# Substitutions in a minibinder against a DUF1826 protein

The target is a DUF1826 domain-containing protein from Gammaproteobacteria.

Target sequence: MLANTTHTPAAIPPGKRPHPPRSVISGDIECLTDIFLEDVNLAVWERPADPELGEFARVFAEQAGSLQRFISIRPDEPAADILPGWAKALPGAGQWLSDVHEVIEMFCCLFEPTAIGVRLHVLNGTMCPRFHVDRVAARLLVTYSGKGTEWLAEDSVSRSPDNGRLPEQTVSASDIRGIAVNAVAILKGELWEGNEGQGLIHRSPDPQGMPRLVLALDWLS

Starting binder sequence: MTEEKKKLILQLFDIFSGEAFSVIENKSLTKEQKKEKIENFPDYFKELKDDPEALEFLFKVFGV

Co-folded model of the target and the binder:
Amino acid sequence: MLANTTHTPAAIPPGKRPHPPRSVISGDIECLTDIFLEDVNLAVWERPADPELGEFARVFAEQAGSLQRFISIRPDEPAADILPGWAKALPGAGQWLSDVHEVIEMFCCLFEPTAIGVRLHVLNGTMCPRFHVDRVAARLLVTYSGKGTEWLAEDSVSRSPDNGRLPEQTVSASDIRGIAVNAVAILKGELWEGNEGQGLIHRSPDPQGMPRLVLALDWLS
Amino acid sequence: MTEEKKKLILQLFDIFSGEAFSVIENKSLTKEQKKEKIENFPDYFKELKDDPEALEFLFKVFGV
């Protein structure tokens, strides 16, 4: 439900067939607009490698150890406060913040939000979070260092959309997909109008001794 | 409270951030009213259901 509208969406028109959710993964930035297709719940732009972004992210994540920061911004507000003060002095911080700004601009261009949740995580625990679906309309993720977010293609999942609780996923390692490091991923959640019960099933991976630096942007309003 | 449960509660912050934002930022709600609107979030994970310690940690994480 994208706008808490009082209008019920029209039923699917005759001749239009619902399809199981699918993913789009491409080196072409224009693939991000495919998130607006009714049957796409994941769009991933696999960006060219950027060794300077990777080096900053690795150093920051190692020095932070474990970190979770959240700020809520309007589209015209800066996001630099997502970094702790000590990290702003690290080599490459300015370039990394410039990339965060670019990613926020992409998010704003796509969704025209009025409020954005900016989340920054350094994840280094030995326990993986449970597979889940998000209770937002859409979320953007970038993993700058460490393992990328894990997700399940629709042919591998178990769903219970009616109760709001996702069943435990019984999957083999070969069923688990990963989002590439430095890729820009947009995930549909359960609050996207027409995507109820179809949100992307995903989790944080086991870091395997390498701290993960993850940026998330939430479409809050 | 176990480290596993703490991680699950932090994951609830990620899962429910959109719904929580409208509640937490609503200046017309009392602290108690905000708690009432988010108190069912732990039901998302069976390990957290009916766990008062988990609920207390959730309130801390969500800033209520």

All structures and outcomes here are predicted by computation, and none has been measured in an experiment.

## 1. Y44→F

Q: The starting design is the first template for comparison. Its Y44, in helix 2, only grazes the target's H132, V133, R165 and L166. What does Y44→F do?

A: The variant ranks far lower and is set aside. No reliable bound structure emerges. Only a hydroxyl is removed, so that group may matter, though such light contacts do not explain why.

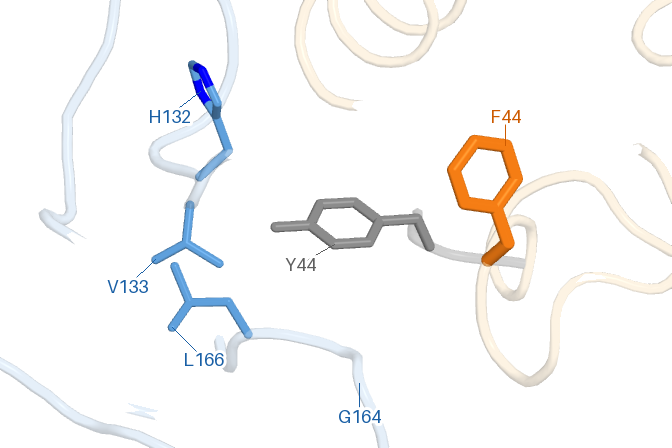
Y44→F, laid onto the earlier design's pose, with the old side chain gray, the new one orange and target residues including H132, V133 and L166 blue. Here and below, any dashes link polar atoms that lie close in one sampled model; the discussion ignores those that don't recur across predictions.

## 2. S17→A and Y44→F

Q: In helix 1, the binder's S17 hydrogen-bonds to the target's R139 and D218. What if S17→A accompanies Y44→F, at the lightly touching helix 2 position?

A: Again the ranking falls far below the template's, and the binder's placement is uncertain. Alanine cannot make serine's side-chain hydrogen bonds, but Y44→F alone has the same effect, so the cost of S17→A is unknown.

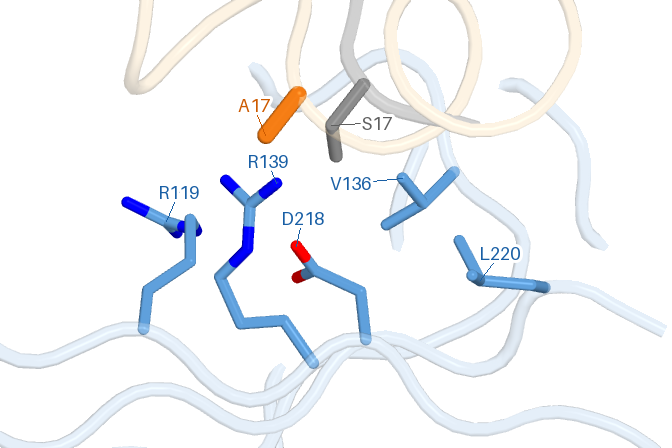
S17→A near the target's R119, R139 and D218.

## 3. F16→G and F45→H

Q: The binder's F16, in helix 1, rests on the target's R135, and its loop residue F45 rests on R130. How do F16→G and F45→H fare?

A: They are predicted to bind far worse, and the template stays. No dependable pose is found. Aromatic rings stack well on arginine, and here one ring disappears while the other becomes smaller and more polar. Glycine may also loosen the helix.

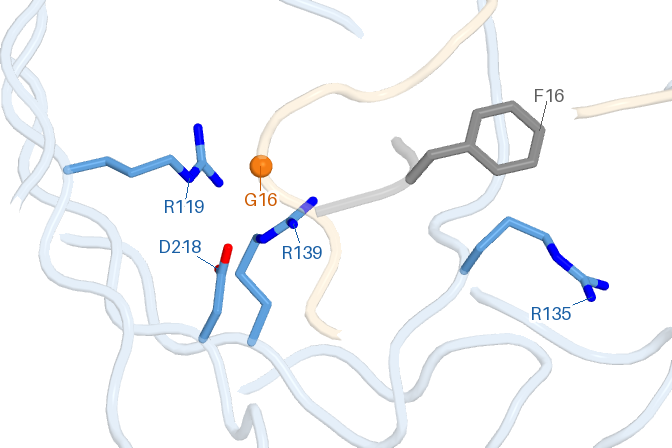
F16→G, laid onto the earlier design's pose, with the target's R119, R135, R139 and D218.

## 4. K7→M and F45→Y

Q: The binder's K7, in helix 1, lies against the target's M127, and F45 against R130. What follows from K7→M with F45→Y?

A: The variant ranks higher and becomes the template. Both new residues keep the same partners. The binder's E4 gains a salt bridge to the target's R130, while its Q11 stops packing on P129. Methionine plausibly suits a nonpolar neighbor better than lysine, and tyrosine preserves the ring, but their contributions cannot be separated.

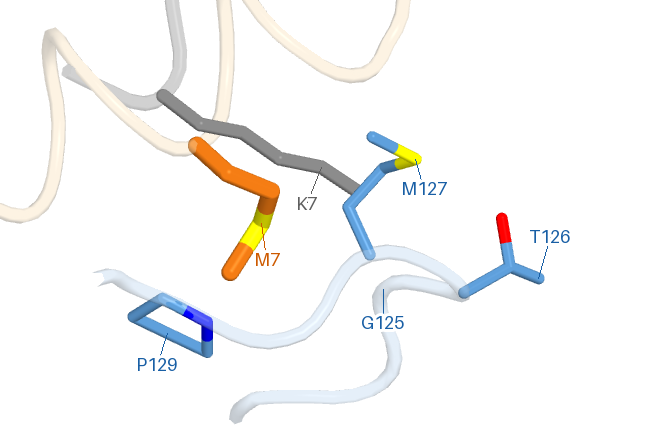
K7→M beside the target's M127 and P129.

## 5. L8→H and E25→H

Q: In helix 1, the binder's L8 packs against the target's R130, and its E25 brushes S72. Does the ranking move with L8→H and E25→H?

A: It drops far lower, and neither substitution is kept. H8 only skims the target's M127, and H25 finds no lasting partner. The binder's E4 and E47 lose their salt bridges to R130, and its I15 stops packing on R135. Leucine may help position R130 for those acids.

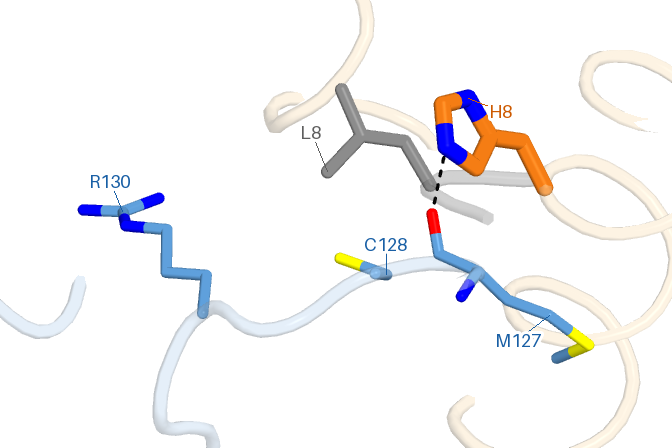
L8→H with the target's M127, C128 and R130.

## 6. L10→Y and E47→W

Q: The binder's L10, in helix 1, touches the target's Q68, and its loop residue E47 forms a salt bridge with R130. What comes of L10→Y and E47→W?

A: The ranking is essentially unchanged, so the template stands. Y10 still meets Q68, while W47 has no stable contact. The binder's E4 and L8 lose hold of R130, and its Q11 loses a hydrogen bond to H132. Gains may offset this, including a salt bridge from the binder's D14 to the target's R139.

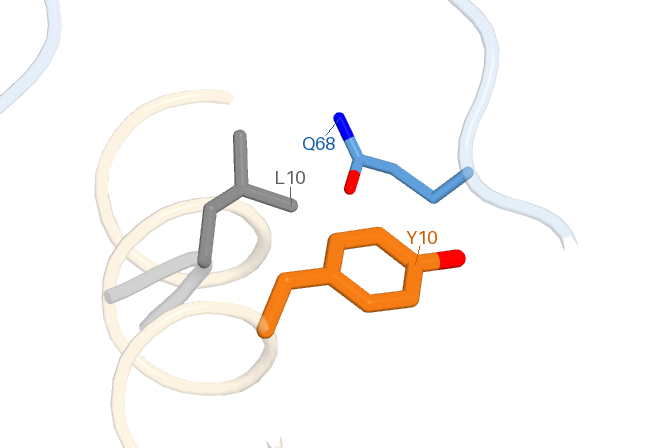
L10→Y next to the target's Q68.

## 7. S22→K

Q: The binder's S22 sits in helix 1 without consistently touching the target. Does S22→K make a difference?

A: Yes, it is predicted to bind better and joins the template. K22 has no regular partner either, so contacts do not explain the gain. Lysine favors helices more than serine does and might steady this one.

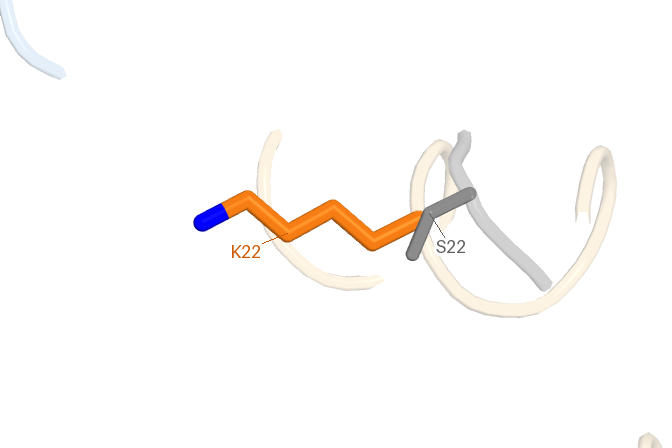
S22→K, with no target residue close enough to be drawn.

## 8. L10→I and E25→F

Q: The binder's L10 packs on the target's Q68, while E25 just reaches S72. Where do L10→I and E25→F leave the design?

A: It ranks higher, and both substitutions carry forward. I10 keeps the Q68 contact, and F25 lies across the target's strand residues F70, I71 and S72. Covering this largely nonpolar patch is a likely source of the gain, although neither substitution is tried alone.

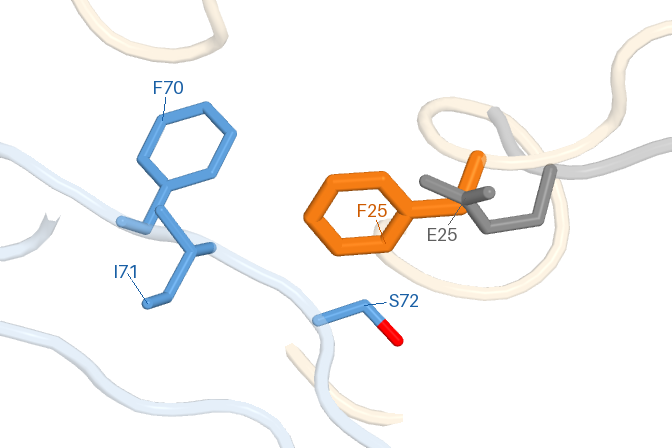
E25→F with the target's F70, I71 and S72.

## 9. Q11→E and F25→E

Q: In helix 1, the binder's Q11 hydrogen-bonds to the target's R130 backbone and to H132, which it also packs against. Its F25 covers the target's F70, I71 and S72. What about Q11→E with F25→E?

A: Predicted binding is far worse, and the pair is dropped. E11 only grazes the target's M127, R130 and H132. E25 loses steady contact, and the binder's I24 leaves F70. Glutamate lacks glutamine's hydrogen-bond donor and is a poor match for a nonpolar patch, so both substitutions could contribute.

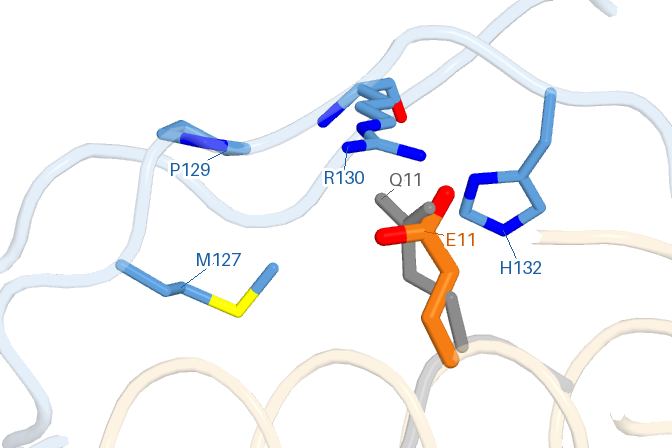
Q11→E among the target's M127, P129, R130 and H132.

## 10. L8→G and V61→I

Q: The binder's L8 leans on the target's R130, and its V61, in helix 3, is in faint contact with F70. How does a variant with L8→G and V61→I compare?

A: It ranks far lower, leaving the template in place. I61 remains as marginal as valine. G8 holds no contact, and the binder's E4 and E47 again lose their bridges to R130. That points toward position 8, without clearing V61→I.

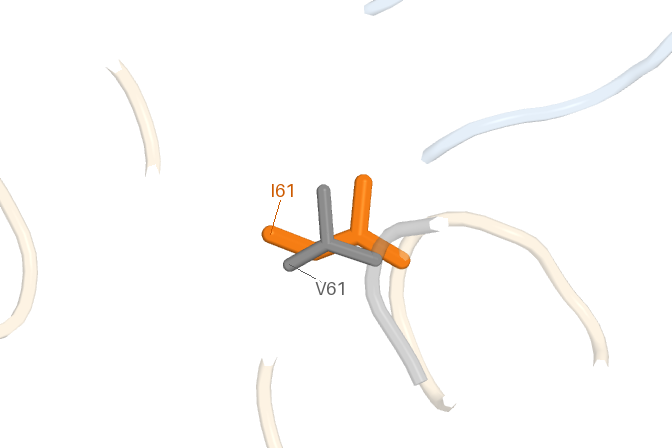
V61→I, with the old binder laid onto the new pose and no target residue near enough to be drawn.

## 11. G18→V

Q: The binder's G18, in helix 1, comes just within reach of the target's R135 and V136. What is the effect of G18→V?

A: The variant ranks higher and takes over as the template. V18 packs against the target's V136 and L220. A compact nonpolar side chain probably fills space that glycine leaves empty beside these hydrophobic residues.

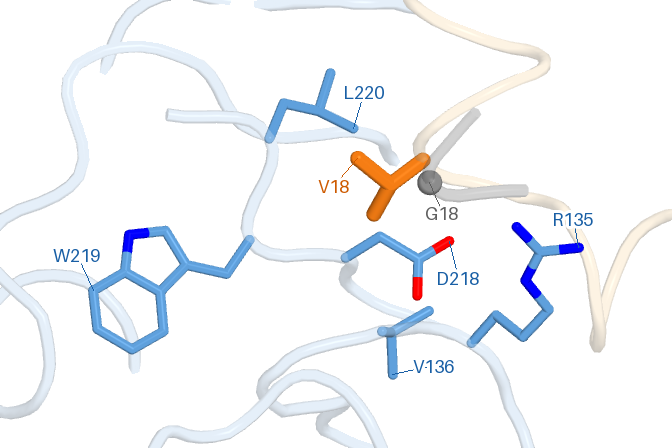
G18→V near the target's R135, V136 and L220.

## 12. L8→S

Q: With the binder's L8 still against the target's R130, what does L8→S do on its own?

A: It is predicted to bind worse and is not kept. S8 makes no lasting contact, and the salt bridges from the binder's E4 and E47 to R130 vanish, as in the histidine and glycine variants. This single substitution supports the idea that leucine's nonpolar bulk braces the arginine.

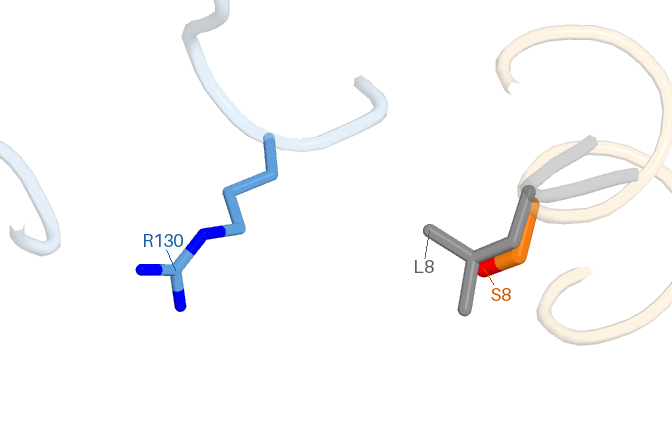
L8→S beside the target's R130.

## 13. F16→Q and F21→Q

Q: The binder's F16 rests on the target's R135, and its F21, also in helix 1, nestles among F70, G117, R119 and L220. What happens with F16→Q and F21→Q?

A: The variant ranks far lower, so both phenylalanines stay. Q16 hardly reaches R135. Q21 keeps R119 and L220 and hydrogen-bonds to the target's D218, but gives up F70 and G117. The new bond apparently cannot repay the lost aromatic packing, though the share of each ring is unknown.

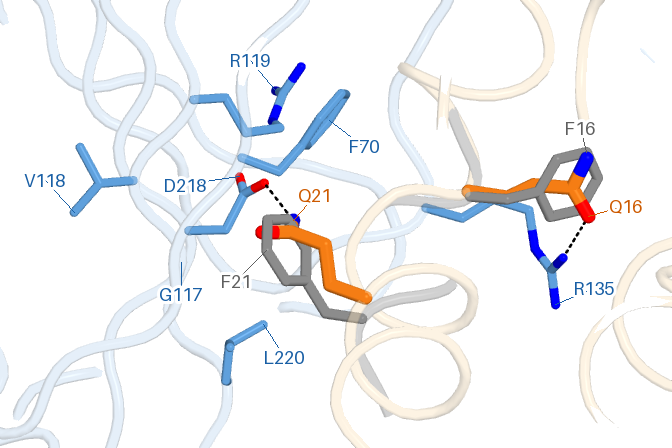
F21→Q and F16→Q with target residues including F70, R119, R135, D218 and L220.

## 14. S17→W

Q: The binder's S17 hydrogen-bonds to the target's R139 and D218. How does the interface respond to S17→W?

A: Far worse binding is predicted, and serine remains. W17 packs on the target's G117, R119, D218 and L220 and still hydrogen-bonds to D218, but not to R139. The binder's F21 loses F70 and G117, and its I10 loses Q68. Tryptophan seems to win its contacts by displacing its neighbors.

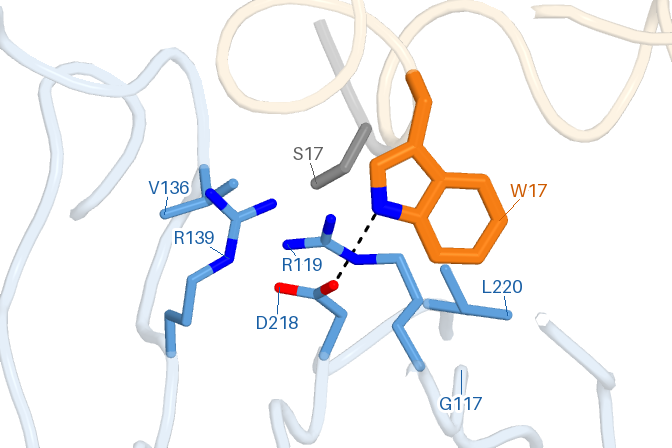
S17→W amid the target's G117, R119, R139, D218 and L220.

## 15. F25→M

Q: The binder's F25 spans the target's F70, I71 and S72. What does F25→M bring?

A: The variant ranks about level with the template, which is retained. M25 covers the same residues, suggesting that this patch needs a sizable nonpolar side chain, aromatic or otherwise.

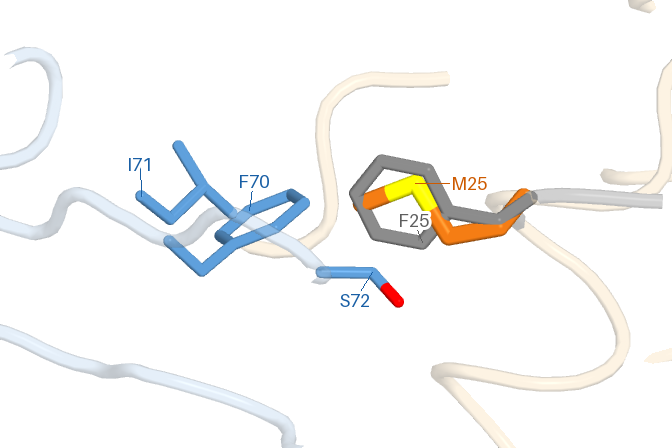
F25→M with the target's F70, I71 and S72.

## What this target wants from a binder

The best design is variant 11, which carries K7→M, L10→I, G18→V, S22→K, E25→F and F45→Y. It ranks far higher than the start, and its interface is predicted with confidence.

Final binder sequence: MTEEKKMLIIQLFDIFSVEAFKVIFNKSLTKEQKKEKIENFPDYYKELKDDPEALEFLFKVFGV

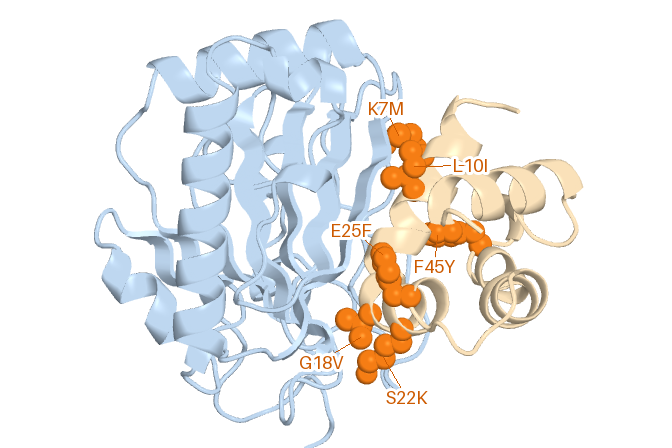
The final complex, target pale blue and binder pale orange, with side chains that differ from the start as orange spheres.

The predictions favor a binder whose first helix carries most of the interface. Against the target's strands, they favor nonpolar side chains: the binder's F13, F21 and I24 on F70, a compact valine at 18 against V136 and L220, and phenylalanine or methionine at 25. Among these, the small, polar S17 bonds to the target's R139 and D218, while the binder's D14 pairs with R119.

On the target's loops, the predictions favor surrounding arginines with both packing and negative charge. R130 meets the binder's L8 and Y45 and the acids E4 and E47, while R135 meets I15, F16 and E19. The binder's Q11 supplies hydrogen bonds to the R130 backbone and H132, and its M7 covers the target's M127.

The clearest things to avoid, from single substitutions, are serine at binder position 8, tryptophan at 17 and phenylalanine at 44. Paired substitutions also argue, less directly, against glycine or histidine at 8, an acid at 11 or 25, and removing the rings at 16 and 21.